Biochemist: What is the target, and where does the binder sit?

Structural biologist: It is a GIY-YIG nuclease family protein from Vibrio, possibly just one domain. The site combines its N-terminal stretch with nearby strands and loops. All structures and binding outcomes here are computed predictions, not experimental measurements.

Biochemist: The target sequence is: MQLLDEEWKGWSEWYRLTEVDLRAIPTDVAGTYIIACNESLSRAHGADDQGVLDIGESGNLRGRIRAFKRCATGESKKGHMAGWRYFSLGYHEIHPFESLWVCYRICDDKDAAYREEGRLLRAYVEQHYELPPLNYKFNWSQSESKKEAV

The starting nanobody is: DVQLVESGGGLVQPGGSLRLSCAASGFTIDDYTMGWFRQAPGKEREFIGAIIGGLNFTYYAVSEKGRFTISRDNSKNTLYLQMNSLRPEDTAVYYCAALKKLRRASDEDDYDYWGQGTLVTVSS

Structure prediction before any mutation:
């Protein structure tokens, strides 16, 4: 994803999933997150040198990241579809859980988090012509308006 | 004692390739955002691209047209810039830089530590 510096304002630093302190995220706050691995990923039309596995949102960001971790380690097969896909499709054998990183942004509400997710997924698809590997559903939140080039 | 040392610069003909190295000491590159910049004679220093810490999250200046690739080798604590299809306008002093924060940064003022630079000359 090739985003401008201002488009990353309000985003956290990157944390290893094994080390992220979820207590830094208040309970019941909305937000958006990115899960990436530490390797380049093969895509249909080239490579994703950013290693993006999943882009997601929630009205409860802390709980959503926790659910990803539970599913990604095989602890649960419900609660986070991308985390379960990571485990059940065998991604953990190629990109070990210890190699996964997370970056997140707290948003004003669920609608803002959904729009932010849609913006990131659109930027990814514009570059790679497909969703990140663990995503299986596109976000249509930008249908409300087209923006001129920024 | 933080230190960055660029190497691999030199004279190369147009269309050639070079790989620049940046050896880091005093810190682990996995904990930093590592970037490449360049400064052509009489011009301001410009961002080329960067890689965030221990993950493979790379990004490049919008003006970069895919001729340059950033990579790292954690076992050598070293950052690389592979430059292909070199042109005379790529002639510059190339710098690596380190930022303590694991975030996207393309402004030179964001970066905390700098190397001394390595000169790349592209000439027939």

Numbering is sequential along each chain, and residues are the binder's unless we call them the target's. What happens with Arg104Asp and Ala105Ser in CDR3?

Structural biologist: Arg104 forms a salt bridge with target Asp5, hydrogen-bonds to target Leu3's backbone and lies against target Trp8; Ala105 has no consistent partner. The pair is predicted to be very harmful, leaving no reliable binding pose. Aspartate may repel target Asp5, though neither substitution is isolated.

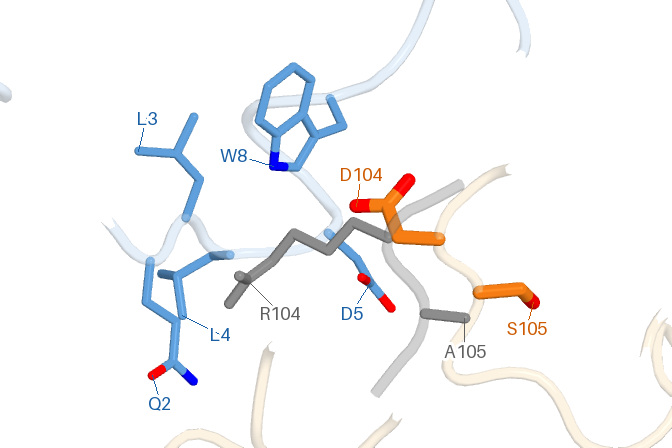
Arg104Asp and Ala105Ser near target Leu3, Asp5 and Trp8, with old side chains gray, new ones orange and target residues blue. Each close-up shows one of several predicted models, with close polar atoms joined by dashes; some don't hold up in repeat predictions, and the text doesn't count them.

Biochemist: And Leu102Asn, in the same loop?

Structural biologist: Leu102's backbone hydrogen-bonds to target Glu13 and Trp14, while its side chain meets target Trp101. The substitution is predicted to be harmless but no improvement, so the starting design stays. Asparagine keeps only the backbone bond to target Trp14, suggesting the other contacts are dispensable here.

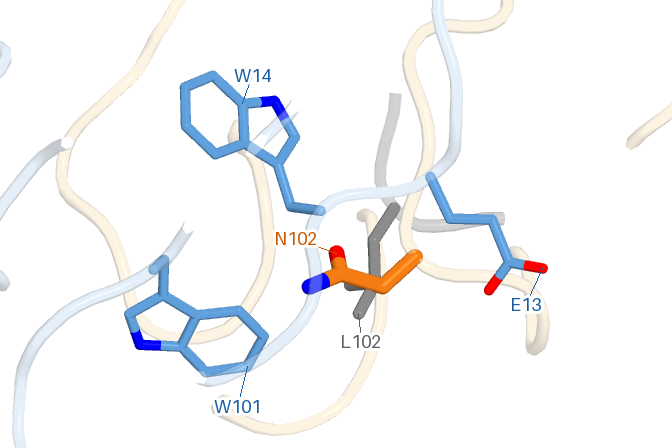
Leu102Asn with target Glu13, Trp14 and Trp101.

Biochemist: What about Gly54Phe in CDR2 with Arg104Ile?

Structural biologist: Gly54 only grazes target Asn38 and Trp101, while Arg104 holds that salt bridge. This variant is predicted to be helpful and becomes the best design so far. Phe54 rests on target Trp101 and Ile104 on target Trp8. The pose shifts: framework Tyr60 gains a backbone hydrogen bond to target Gln2, Val62 meets target Leu4, and Ser106 settles against target Asp5. Nonpolar packing may outweigh the lost salt bridge, but this pair cannot show which substitution matters.

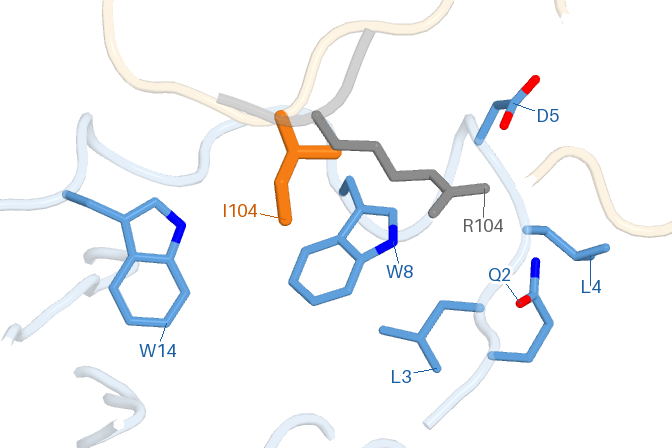
Arg104Ile with target Leu4, Asp5 and Trp8.

Biochemist: From there, how do Arg103Ser and Ile104Val fare?

Structural biologist: Arg103 lies against target Glu13, and Ile104 against target Trp8. Together the substitutions are predicted to be harmful. Both contacts survive, but Tyr60 loses its bond to target Gln2. The shorter side chains may support the pose less well.

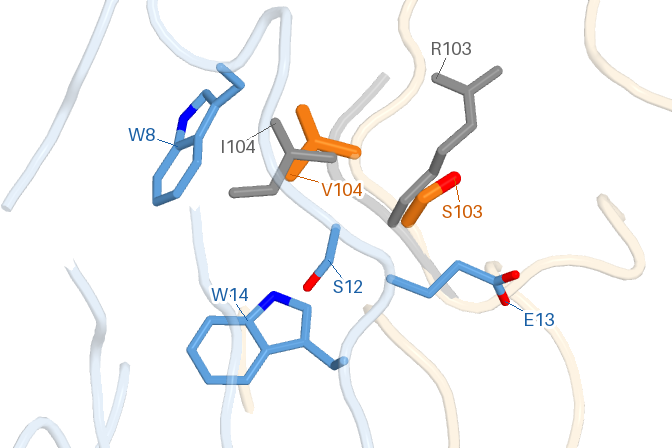
Arg103Ser and Ile104Val beside target Trp8 and Glu13.

Biochemist: What of Leu55Val with Phe57Pro, in CDR2?

Structural biologist: Leu55 touches target Trp14, Ala36 and Trp101; Phe57 touches target Trp8, Trp14 and Gln50. The combination is predicted to be severely harmful, and no dependable pose emerges. Both substitutions remove nonpolar bulk, and proline may also distort the loop.

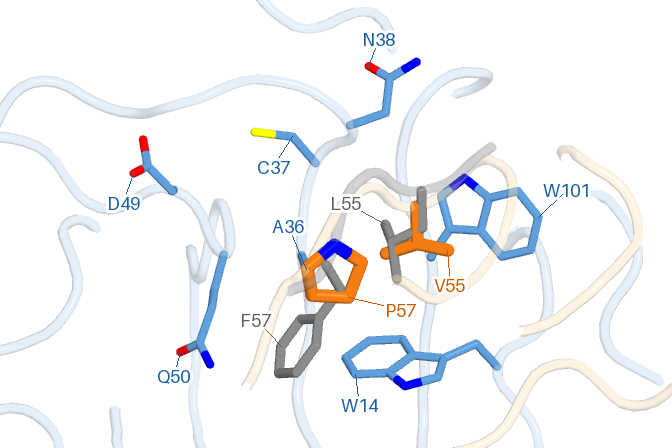
Leu55Val and Phe57Pro laid onto the earlier design's pose, near target Trp14, Ala36, Gln50 and Trp101.

Biochemist: And Tyr59Leu with Lys101Ile?

Structural biologist: Tyr59 in CDR2 just brushes target Gln50, and Lys101 in CDR3 lies against target Glu13. This variant is predicted to be very harmful, with no trustworthy placement. Losing a positive charge near the glutamate could matter, but these modest contacts do not explain so large an effect.

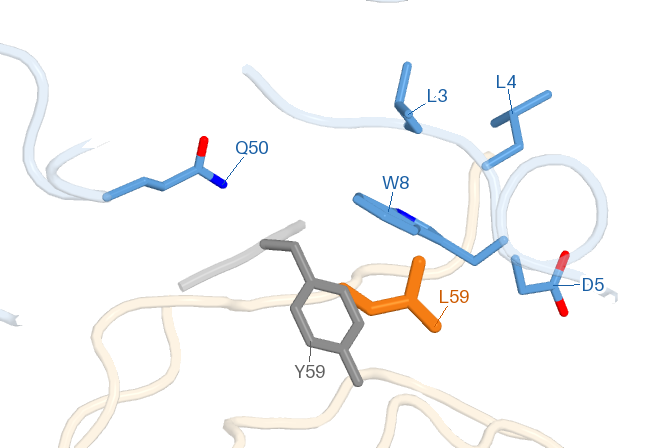
Tyr59Leu with target Leu4, Trp8 and Gln50.

Biochemist: How about Phe54Asp and Ser106Asn?

Structural biologist: Phe54 rests on target Trp101, while Ser106 in CDR3 touches and hydrogen-bonds to target Asp5. Changing both is predicted to be strongly harmful, and the pose becomes uncertain. A charge beside the tryptophan may be costly, or asparagine may fit poorly.

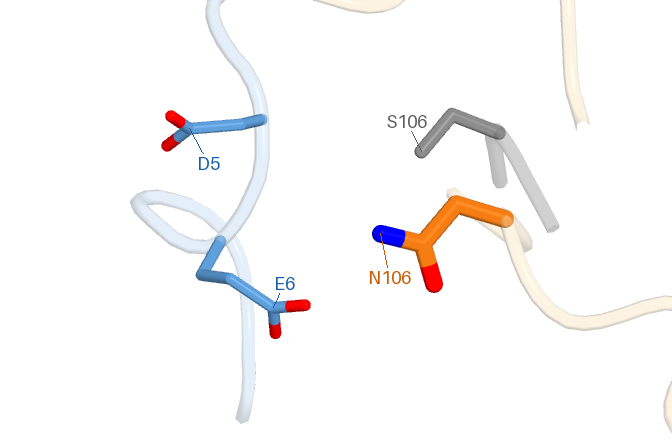
Ser106Asn near target Asp5 and Glu6.

Biochemist: What does Leu55Phe do alone?

Structural biologist: Leu55 sits among target Trp14, Ala36 and Trp101. The substitution is predicted to be harmful. Phenylalanine keeps both tryptophans but meets target Asn38 instead of Ala36, so leucine's shape probably fits better.

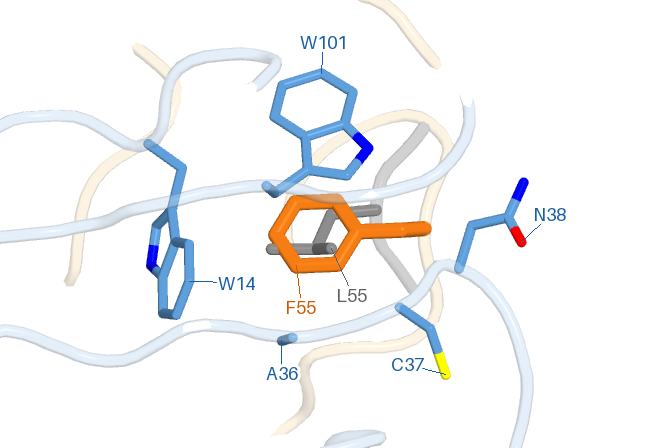
Leu55Phe among target Trp14, Ala36, Asn38 and Trp101.

Biochemist: And Phe57Trp with Ser106Met?

Structural biologist: Phe57 contacts target Trp8, Trp14 and Gln50, and Ser106 hydrogen-bonds to target Asp5. The pair is predicted to be helpful, and both carry forward. Trp57 keeps the old partners and also reaches target Met1, Ile34, Ala36 and Val52. Met106 touches target Asp5 without the hydrogen bond, Leu55 leaves target Ala36, and Asp107 approaches the like-charged target Asp5. Fuller coverage of a largely nonpolar patch plausibly explains the gain, although methionine may contribute.

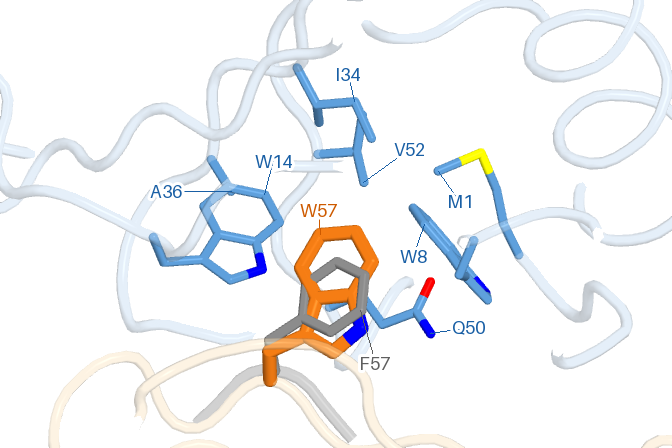
Phe57Trp among target Met1, Trp8, Trp14, Ile34, Ala36, Gln50 and Val52.

Biochemist: What about Asn56Leu and Asp107Gly?

Structural biologist: Asn56 hydrogen-bonds to target Asn38's backbone, and Asp107 sits near target Asp5. This variant is predicted to be harmless, with no advantage, and is not kept. Leu56 merely skims target Asn38 and Asp49, and Gly107 has no stable contact. Relieved repulsion may offset the lost bond, or neither may matter much.

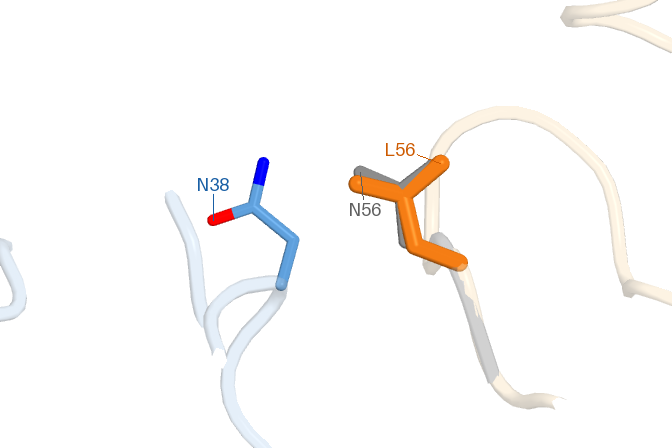
Asn56Leu beside target Asn38.

Biochemist: And Leu102Thr?

Structural biologist: Leu102 still bonds through its backbone to target Glu13 and Trp14 and touches target Trp101. Threonine is predicted to be very harmful. It keeps the bond to target Trp14's backbone and adds another, but loses its other partners, while Asn56 loses its bond to target Asn38. Asparagine shed the same partners harmlessly in the starting design, so threonine's branching next to the backbone, or the changed surroundings, may be responsible.

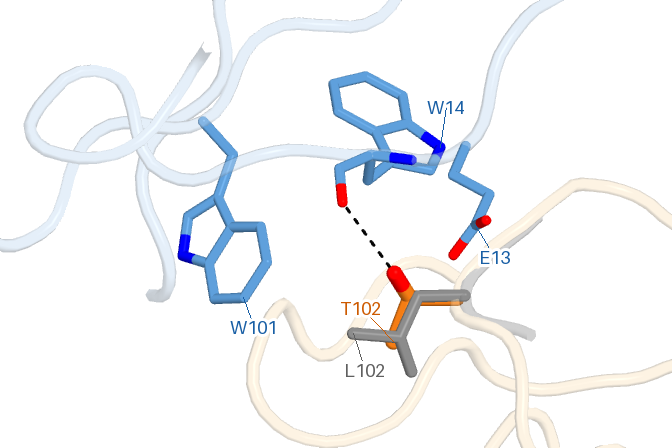
Leu102Thr with target Glu13, Trp14 and Trp101.

Biochemist: What happens with Phe54Gly?

Structural biologist: In the best design so far, Phe54 leans on target Arg16. Restoring glycine is predicted to be helpful, and it is kept. Gly54 only grazes target Arg16, Asn38 and Trp101, but Leu55 regains target Ala36, and Asp107 moves away from target Asp5. Glycine may let the loop settle, which suggests the earlier gain came from Ile104.

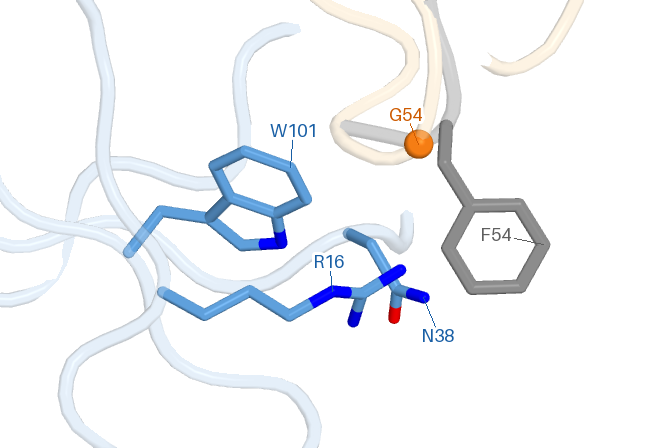
Phe54Gly near target Arg16, Asn38 and Trp101.

Biochemist: How do Trp57Thr and Met106Ser fare?

Structural biologist: Trp57 spans target Met1, Trp8, Trp14, Ala36, Gln50 and Val52; Met106 touches target Asp5. The variant is predicted to be severely harmful. Ser106 hydrogen-bonds to target Asp5, but Thr57 retains only target Gln50, and neighboring Leu55, Asn56 and Thr58 all lose contacts. Removing the large ring probably loosens CDR2.

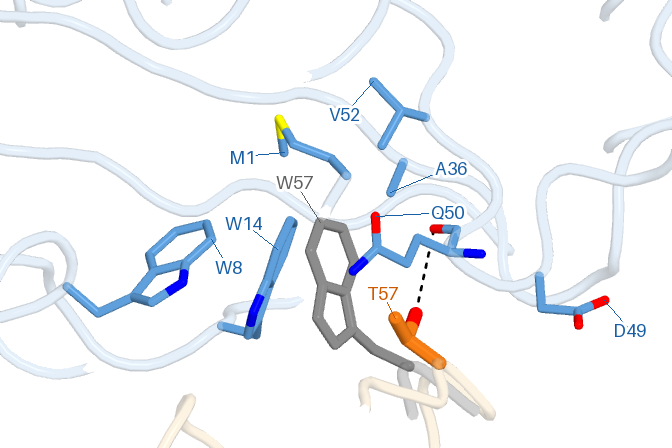
Trp57Thr among target Trp8, Trp14, Ala36 and Gln50.

Biochemist: And Trp57Tyr with Leu102Val?

Structural biologist: Trp57 covers that same patch, and Leu102 meets target Glu13, Trp14 and Trp101. These substitutions are predicted to be very harmful, giving no reliable pose. Tyrosine is smaller and more polar than tryptophan, and valine branches like threonine; either could be the cause.

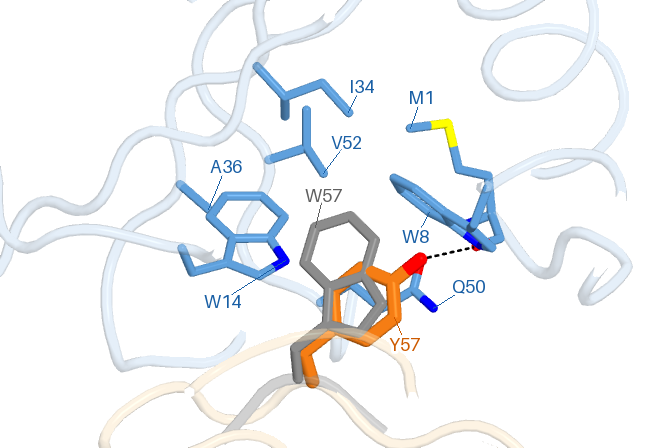
Trp57Tyr with target Trp8, Trp14, Gln50 and Val52.

Biochemist: What does Ile104Arg do alone?

Structural biologist: Ile104 rests on target Trp8. Returning to arginine is predicted to be strongly harmful. It still touches that tryptophan, but the original salt bridge does not return. The pose shifts, separating Trp57 from target Ala36 and Val62 from target Leu4. A compact nonpolar side chain here seems to seat the wider interface.

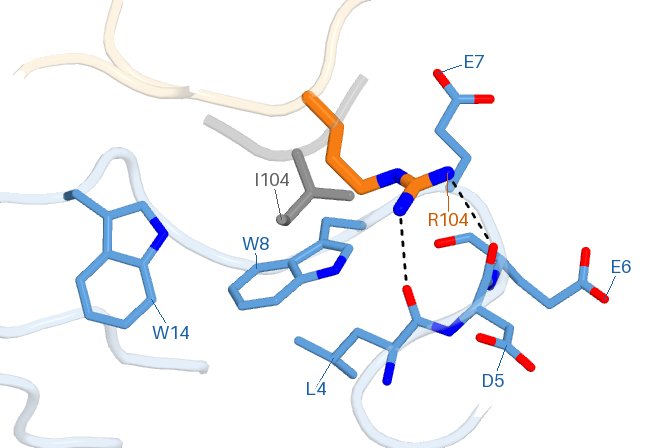
Ile104Arg near target Leu4, Asp5 and Trp8.

Biochemist: What about Leu102Asn with Arg103Ile?

Structural biologist: Leu102 engages target Glu13, Trp14 and Trp101, and Arg103 lies along target Glu13. Together they are predicted to be very harmful substitutions. Asn102 engages only target Trp14, Ile103 still touches target Glu13, and Leu55 trades target Ala36 for Asn38. Losing the positive charge beside the glutamate may hurt, though asparagine may also be less tolerated than before.

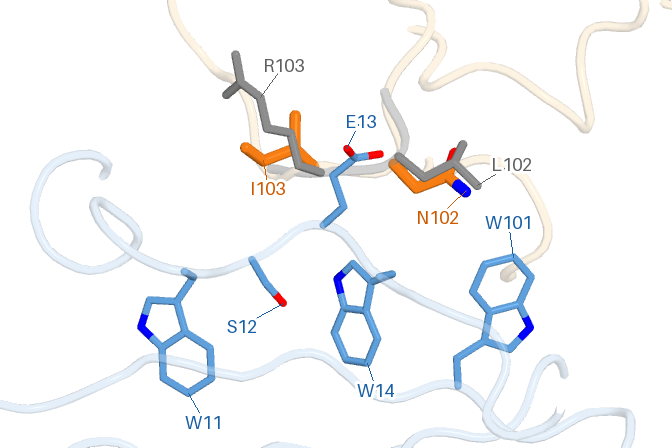
Leu102Asn and Arg103Ile with target Glu13, Trp14 and Trp101.

Biochemist: And Ile52Val with Lys101Ser?

Structural biologist: Ile52 in CDR2 touches target Trp14, and Lys101 touches target Glu13. The pair is predicted to be harmless but no better, so it is not adopted. Both contacts persist, Ser101 hydrogen-bonds to target Glu13, and Met106's backbone bonds to target Asp5. These gains may balance Leu55 losing target Ala36 and Asn56 losing target Asn38.

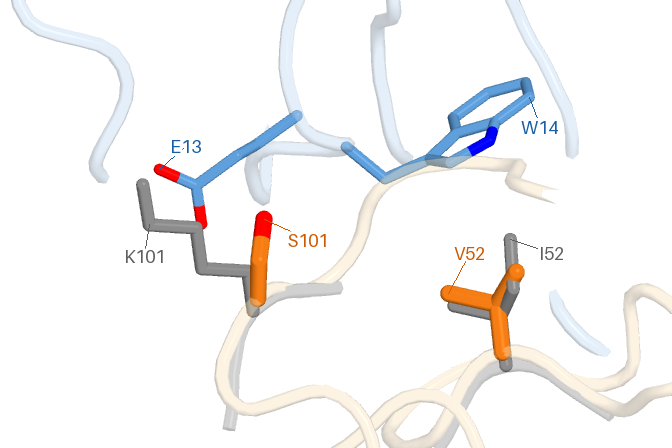
Lys101Ser and Ile52Val beside target Glu13 and Trp14.

Biochemist: Which design is best overall?

Structural biologist: The one carrying Phe57Trp, Arg104Ile and Ser106Met, with Gly54 restored. It is predicted to be far better than the start, and its interface is modelled with confidence.

Its sequence is: DVQLVESGGGLVQPGGSLRLSCAASGFTIDDYTMGWFRQAPGKEREFIGAIIGGLNWTYYAVSEKGRFTISRDNSKNTLYLQMNSLRPEDTAVYYCAALKKLRIAMDEDDYDYWGQGTLVTVSS

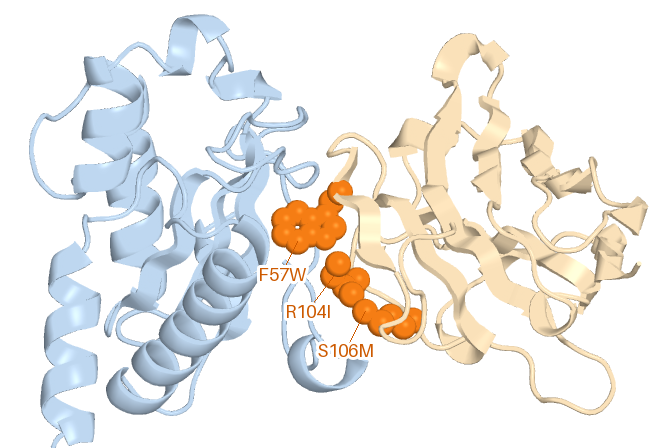
The whole final complex, with the target pale blue, the binder pale orange and side chains that differ from the start as orange spheres.

Biochemist: So what does this target want from a binder?

Structural biologist: The predictions favor well-fitted nonpolar side chains around target Trp8, Trp14 and Trp101: tryptophan at binder position 57, leucine at 55 and 102, and isoleucine at 104. Backbone hydrogen bonds from Thr58, Tyr60 and Leu102 accompany that packing. Glycine is preferred to phenylalanine at 54, and Met106 fits, though its own contribution is unresolved. Near target Glu13, positive or polar residues at 101 and 103 look safest, on evidence from paired substitutions only.

The predictions argue against charge at 104, phenylalanine at 55 and threonine at 102, and probably against smaller residues at 57. An extra hydrogen bond is not expected to make up for disturbed packing around the target's tryptophans.